Biochemist: The target is an ester cyclase from Pseudonocardiaceae, with this sequence: MSQEQELIRRFVAMVDAHDLSDLHEVLTEDVTEAGPIVVDAPSGGLDAFRAGWQMMLGSFPDLAVTIDETVAEPGKVAATISLRATNTGHYRRGEATGRHARWRGFVIAHVRDGRISRFDAMTDRFGMLQQLGIVGDDDELAAPRQASHHG

The starting minibinder is: SLISDLQDWIEETKVEIRQLQDLIANSDDSTDLVIEKAKLKEAKKQLKQFQAALAREQAKAAAAS

Modelled complex:
């Protein structure tokens, strides 16, 4: 297992354990994230990254995160990850819905000086919100119906 | 409210799109931008999804008042 693969596995294990106290061991102080993994953090820096994930863990106290596959080269590791959660905490301004979601992420972590300095992520955030009942399903997102079908 | 959260998600997605567009525009020919361009395409798709959801929620609120 490469250094890059070990770093992403350690990071995911910290999130899955709901213990972010040692993020400085795997992330640089100037770590950035591009994409929807961190839902509420301002951009830039380890403190912002930790705060965003702490909010995520508060909204989803049962959040589980696993790595499905990794591919690495020097300075980079790509990972597919699986996430599952129940919305039992407040999420943004919304009350808990009590519903379950399962979603996946595709992540590239860039490594500098033995720590992750950047995440490039793509996830189906909108699909997650549909599963949680926060936004409407596909039927509600279709073209607006004529008034005769309006409830 | 959900309307406020949707407005926030739209703004966040617009910020992401602007940052990606700036990165792509400021890169030279030697820079590999495949991932950044794929992320831009996905971000634009999600922006449309959030905008459609906002319009639907606003219509529901107007009909209810």
């Amino acid at each position: 297992m490469s250094q890059e693969q070990e770093l992403i596995r350690r990071f995911v294990a910290m999130v899955d354990a709901h213990d972010l106290s040692d993020l400085h061991e795997v992330l640089t102080e100037d770590v950035t994230e591009a994409g929807p993994i961190v839902v509420d953090a301002p951009s830039g820096g380890l403190d912002a990254f930790r705060a965003g994930w702490q909010m995520m863990l508060g909204s989803f106290p049962d959040l589980a995160v696993t790595i499905d596959e990794t591919v690495a080269e020097p300075g980079k590791v790509a990972a597919t990850i699986s996430l599952r959660a129940t919305n039992t905490g407040h999420y943004r301004r919304g009350e808990a819905t009590g519903r379950h979601a399962r979603w996946r992420g595709f992540v590239i972590a860039h490594v500098r000086d033995g720590r992750i300095s950047r995440f490039d992520a793509m996830t189906d955030r909108f699909g997650m919100l549909q599963q949680l009942g926060i936004v409407g399903d596909d039927d509600e997102l279709a073209a607006p119906r004529q008034a005769s079908h309006h409830g | 409210s959900l309307i406020s959260d949707l407005q926030d998600w739209i703004e966040e997605t617009k910020v992401e799109i602007r940052q990606l567009q700036d990165l792509i525009a400021n890169s030279d020919d030697s820079t590999d931008l495949v991932i950044e361009k794929a992320k831009l395409k996905e971000a634009k798709k999600q922006l449309k999804q959030f905008q459609a959801a906002l319009a639907r929620e606003q219509a529901k609120a107007a009909a209810a008042s």

Structural biologist: All structures and outcomes here are computed rather than measured, and each binding change reflects how a prediction model scores that variant's interface.

Biochemist: What does Glu36→Leu, in the binder's second helix, do?

Structural biologist: It is predicted to be helpful, and the variant becomes the parent sequence. Glu36 sits near the target's Asp120, another negative charge, whereas leucine just grazes the target's Ala34. Relief of repulsion is therefore a likelier explanation than new packing. Elsewhere, binder Asp32 gains a salt bridge to target Arg118, while binder Leu2 loosens from target Ile134.

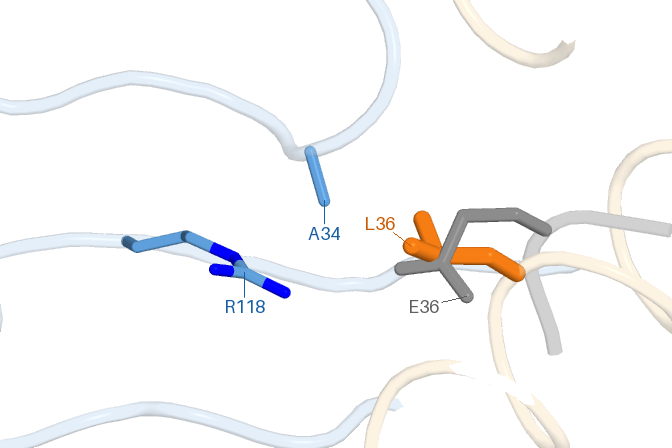
Glu36→Leu near target Ala34 and Arg118, with the old side chain gray, the new one orange and target residues blue. These views use one predicted model apiece and draw its polar contacts as dashes; the text counts only contacts that most of the models share.

Biochemist: How about Phe50→Leu/Ala63→Asp, further along that helix?

Structural biologist: That variant comes out far behind in the prediction. In the parent sequence, Phe50 rests against the target's Arg125, Phe126 and Leu129, while binder Ala63 has no lasting contact. The edited binder cannot be placed reliably. I suspect the loss of the aromatic ring, though this pair does not separate the edits.

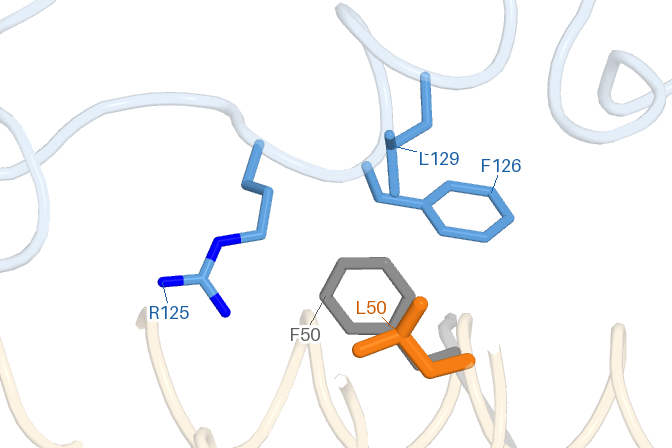
Phe50→Leu with target Arg125, Phe126 and Leu129.

Biochemist: And Leu2→His, at the start of the first helix?

Structural biologist: It is expected to reduce affinity. Leu2 only brushes the target's Ile134 and Val135. Histidine packs against Ile134 and hydrogen-bonds to its backbone, and binder Leu6 and Trp9 gain contacts with Val135 and Ile134, respectively. These added contacts do not explain the decline.

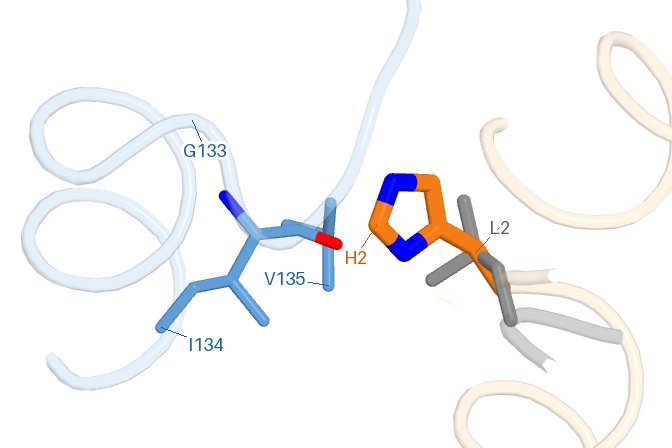
Leu2→His beside target Gly133, Ile134 and Val135.

Biochemist: What happens with Phe50→Asp?

Structural biologist: The variant is far inferior by the score. No dependable binding arrangement emerges, so there are no new contacts to describe. A short, charged side chain is presumably a poor substitute for a ring lying against the target's hydrophobic Phe126 and Leu129, even with Arg125 nearby.

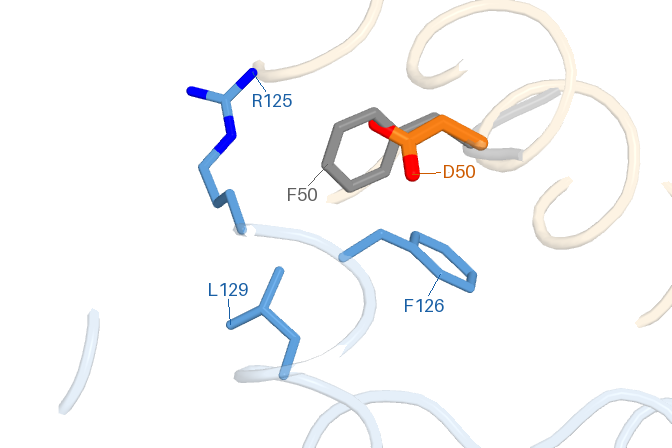
Phe50→Asp laid onto the parent sequence's pose, with target Arg125, Phe126 and Leu129.

Biochemist: How does Gln46→Lys/Gln49→Leu fare in the second helix?

Structural biologist: It is predicted to be harmful. Gln46 hydrogen-bonds to the backbone of target Thr123, and lysine gives that up to lie against target Phe126. Leucine at binder position 49 keeps glutamine's contact with Phe126 and adds the target's Gly136, Asp137, Glu140 and Leu141, but the whole binder sits differently. The lost hydrogen bond may matter, although either edit could be responsible.

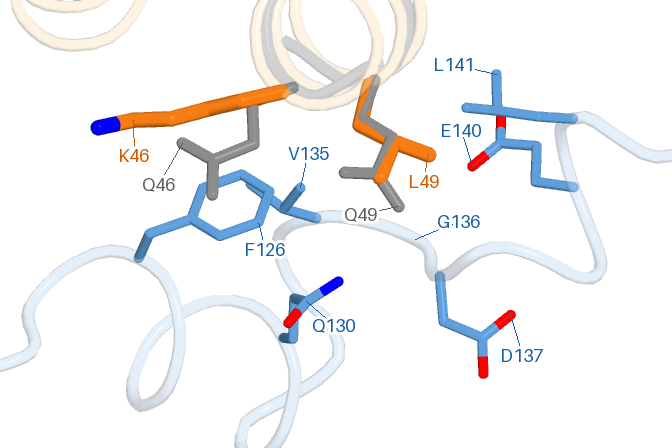
Gln46→Lys/Gln49→Leu with the old binder laid onto the new pose, near target Phe126, Gly136, Asp137, Glu140 and Leu141.

Biochemist: What about Ala59→Glu, toward the end of that helix?

Structural biologist: It comes out about level in the prediction and is not kept. Neither side chain makes a steady contact with the target, which probably explains why the charge is tolerated. Binder Trp9 picks up packing against target Ile134, without evident benefit.

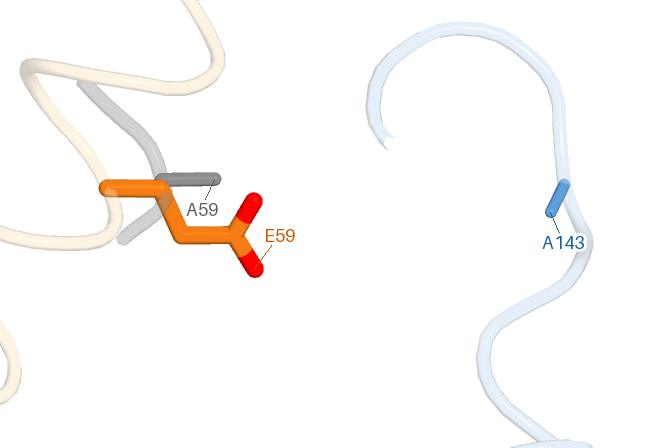
Ala59→Glu with target Ala143.

Biochemist: And Asp5→Glu in the first helix?

Structural biologist: This variant is expected to be a weaker binder. Asp5 lies against the target's Arg92 and Arg93, making both a salt bridge and a backbone hydrogen bond with Arg93. Glutamate still touches both arginines, but switches its salt bridge to Arg92 and loses the hydrogen bond. Binder Ser4 also loses its packing against Arg93, as does binder Trp9 against target Tyr91. Aspartate's shorter reach seems to fit this loop better.

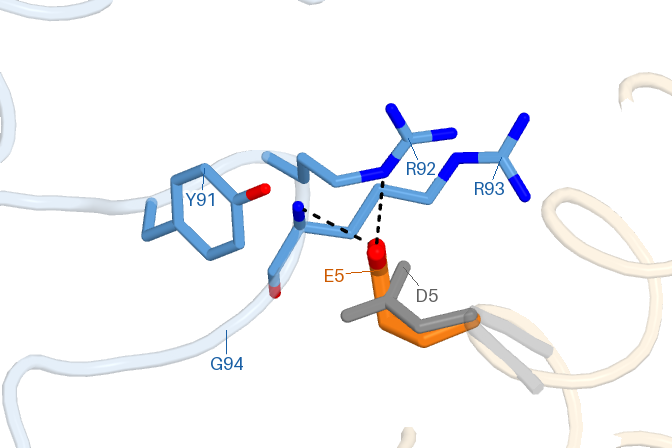
Asp5→Glu beside target Tyr91, Arg92, Arg93 and Gly94.

Biochemist: What does Phe50→Val give?

Structural biologist: It is expected to reduce affinity sharply. The model finds no convincing placement for the binder. Valine is hydrophobic, but probably too small to cover the target's Arg125, Phe126 and Leu129 as phenylalanine does, and its branching is less suited to a helix. Together with the leucine and aspartate variants, this suggests that the ring's size and shape matter.

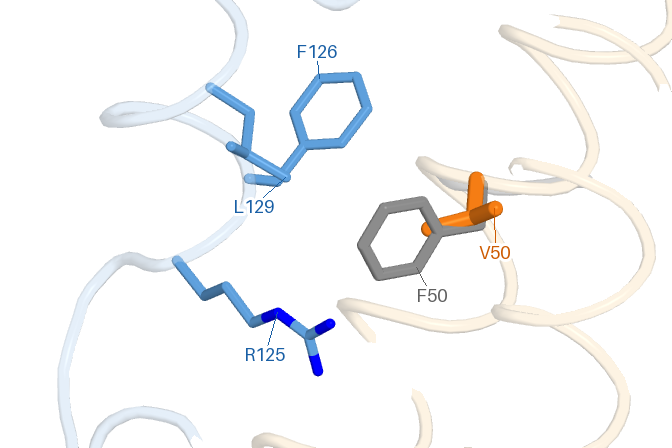
Phe50→Val with target Arg125, Phe126 and Leu129.

Biochemist: How about Lys39→Phe, in the second helix?

Structural biologist: It comes out ahead in the prediction and joins Leu36 in the parent sequence. Lysine hydrogen-bonds to the backbone of target Ala34 and lies along the target's Asp120 and Met122. Phenylalanine loses that bond but keeps the packing and extends it to the target's Phe106 and Ala121. A broad nonpolar ring apparently suits these strands enough to outweigh both the lost bond and the loss of binder Asp32's salt bridge to target Arg118.

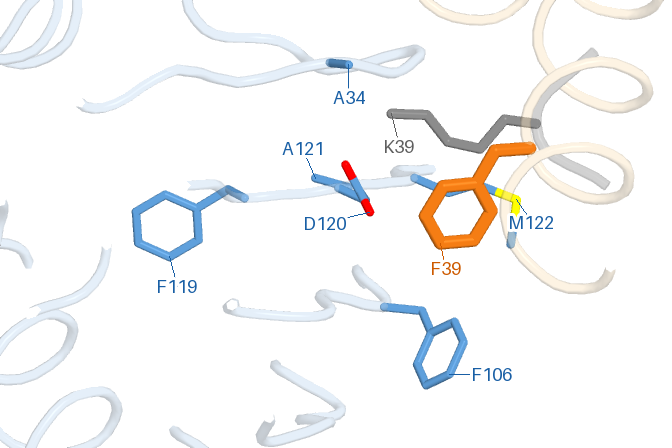
Lys39→Phe among target Ala34, Phe106, Asp120, Ala121 and Met122.

Biochemist: And Gln49→Phe, on the same helix?

Structural biologist: That is predicted to be very harmful. Both side chains rest against target Phe126, so the local contacts offer no explanation. The losses appear on the binder's first helix, where Ser4's packing, Asp5's backbone hydrogen bond and Asp8's salt bridge, all with target Arg93, disappear. The bulkier residue may shift the binder enough to disturb that loop's contacts.

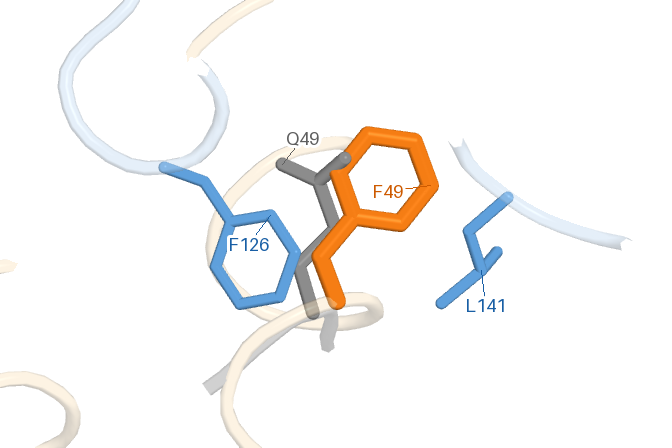
Gln49→Phe near target Phe126 and Leu141.

Biochemist: What comes of Thr13→Ser/Glu16→Pro in the first helix?

Structural biologist: By the score, it is far inferior to the parent sequence. Thr13 hydrogen-bonds to target Arg125, and Glu16 forms a salt bridge with it. Serine has no persistent contact, and proline keeps only the packing against target Gly35. Binder Ile35 also leaves target Ile108. Releasing Arg125 and putting proline inside a helix are both plausible costs, but I cannot apportion them.

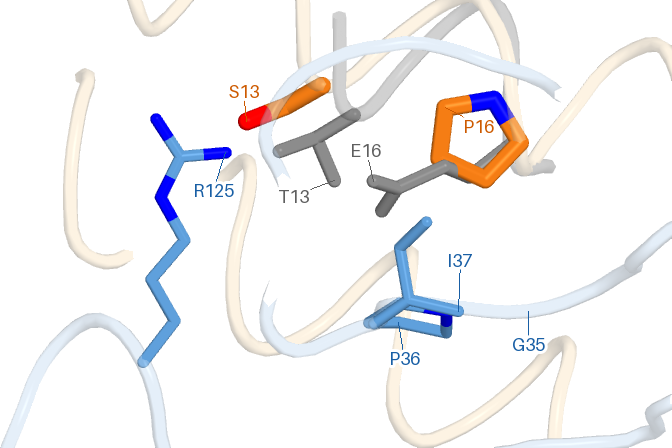
Thr13→Ser/Glu16→Pro with target Gly35, Pro36, Ile37 and Arg125.

Biochemist: What about Trp9→Tyr, also in that helix?

Structural biologist: It comes out behind in the prediction. Tryptophan spans the target's Tyr91, Arg92, Leu129 and Ile134, whereas tyrosine reaches only Arg92 and Leu129. The smaller ring system seems unable to fill the same space, despite being aromatic.

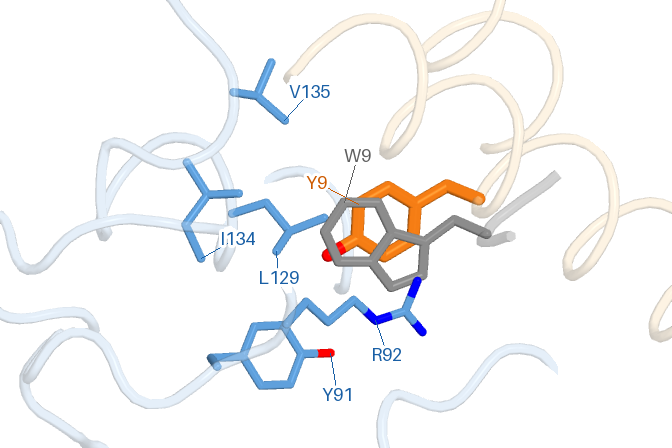
Trp9→Tyr among target Tyr91, Arg92, Leu129 and Ile134.

Biochemist: How does Ser4→Glu/Arg56→Val do, with one edit on each helix?

Structural biologist: The pair is expected to enhance affinity, and both edits enter the parent sequence. Glu4 keeps serine's packing against target Arg93 and adds a salt bridge to it. Arg56 only skims target Gly136, while valine settles against the target's Glu140 and Leu141. Binder Lys60 gains a salt bridge to Glu140, although binder Glu57 now brings a like charge near it. Charge pairing and nonpolar packing could both contribute, as neither edit is tested alone.

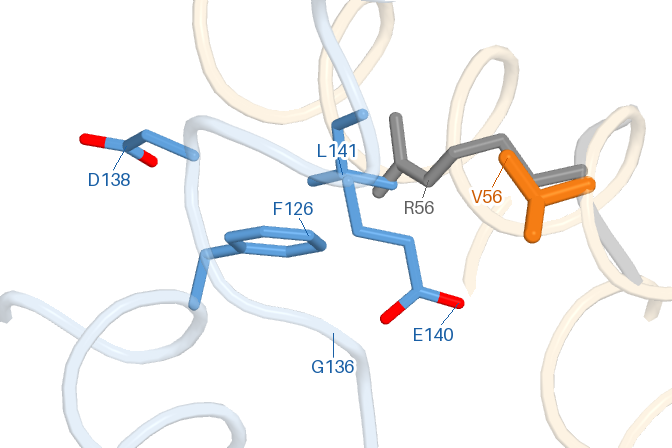
Arg56→Val near target Gly136, Glu140 and Leu141.

Biochemist: And Glu42→Gln, midway along the second helix?

Structural biologist: It is predicted to be harmless, with no real gain, so Glu42 stays. Glutamine removes a negative charge near target Asp124 and keeps contact with target Met122, but loses target Pro36. Binder Glu16 gains contact with Pro36, while binder Leu20, Ala43 and Gln46 lose contacts with the target's Gly35, Pro36 and Arg125, respectively. Reduced repulsion and lost contacts may cancel.

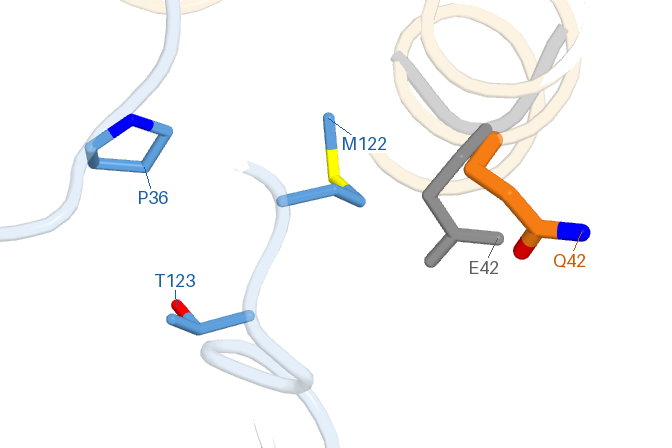
Glu42→Gln with target Pro36, Met122 and Thr123.

Biochemist: What happens with Asp5→Tyr/Phe39→Val?

Structural biologist: The variant is inferior by the score. Tyrosine still lies against the target's Arg92 and Arg93, but trades aspartate's salt bridge and hydrogen bond with Arg93 for a backbone hydrogen bond to target Tyr91 and packing against target Ile134. Valine retains only target Met122 from phenylalanine's patch on the strands. Among other shifts, binder Trp9 exchanges Ile134 for target Arg125, and binder Leu23 leaves target Arg118. Either edit could account for the decline.

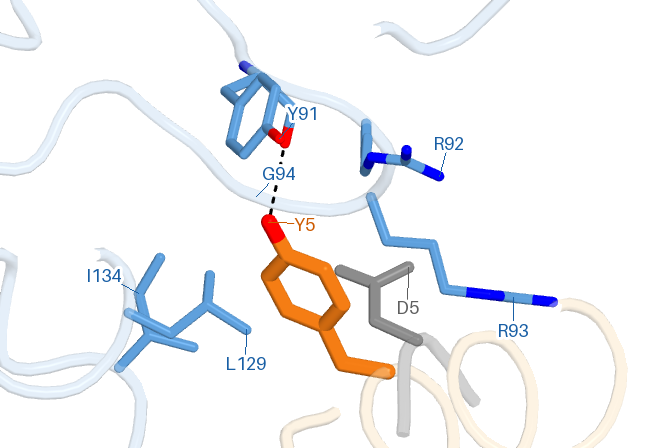
Asp5→Tyr beside target Tyr91, Arg92, Arg93 and Ile134.

Biochemist: How about Leu23→Lys, late in the first helix?

Structural biologist: Predicted affinity is essentially unchanged, and the edit is not kept. Leucine rests against target Arg118. Lysine does too, while also touching target Ala34 and forming a salt bridge with target Asp120. Binder Asp32, Ile35 and Phe39 gain contacts on the target's strands as well. Placing a positive charge beside Arg118 may offset those additions.

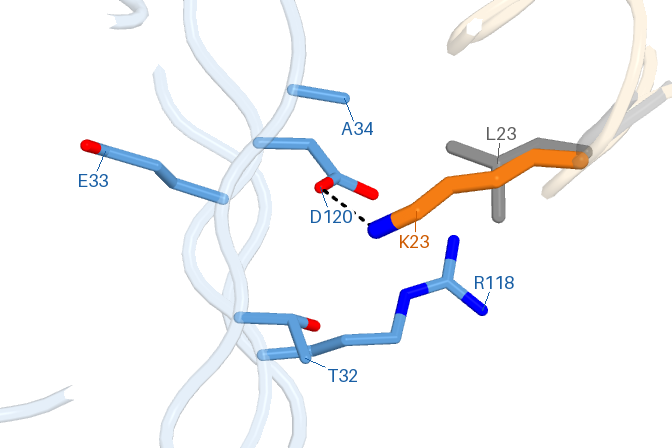
Leu23→Lys near target Ala34, Arg118 and Asp120.

Biochemist: Which variant ranks highest overall?

Structural biologist: The one carrying Ser4→Glu/Glu36→Leu/Lys39→Phe/Arg56→Val. It is expected to be a much stronger binder than the start, and its interface is predicted with confidence. Its sequence is: SLIEDLQDWIEETKVEIRQLQDLIANSDDSTDLVILKAFLKEAKKQLKQFQAALAVEQAKAAAAS

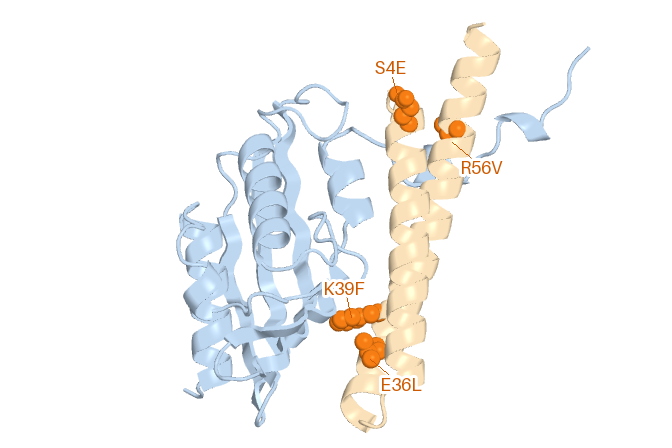
The whole final complex, with the target pale blue, the binder pale orange and side chains that differ from the start as orange spheres.

Biochemist: So what does this target want from a binder?

Structural biologist: The predictions favor large aromatic anchors: binder Phe50 against the target's Arg125, Phe126 and Leu129, binder Trp9 between the target's Tyr91 and Ile134, and binder Phe39 over the target's Phe106 and Met122. Around these, they favor acidic binder residues facing target Arg93, particularly the short Asp5, and an uncharged residue such as leucine at binder position 36, near target Asp120.

Paired edits give less certain support to the binder's Glu4 and Val56, to its Thr13 and Glu16 as polar partners for target Arg125, and to its Gln46 at the backbone of target Thr123. On the binder, the predictions argue against shrinking the aromatic anchors, lengthening Asp5, placing histidine at position 2 or phenylalanine at position 49, and probably putting proline within the first helix.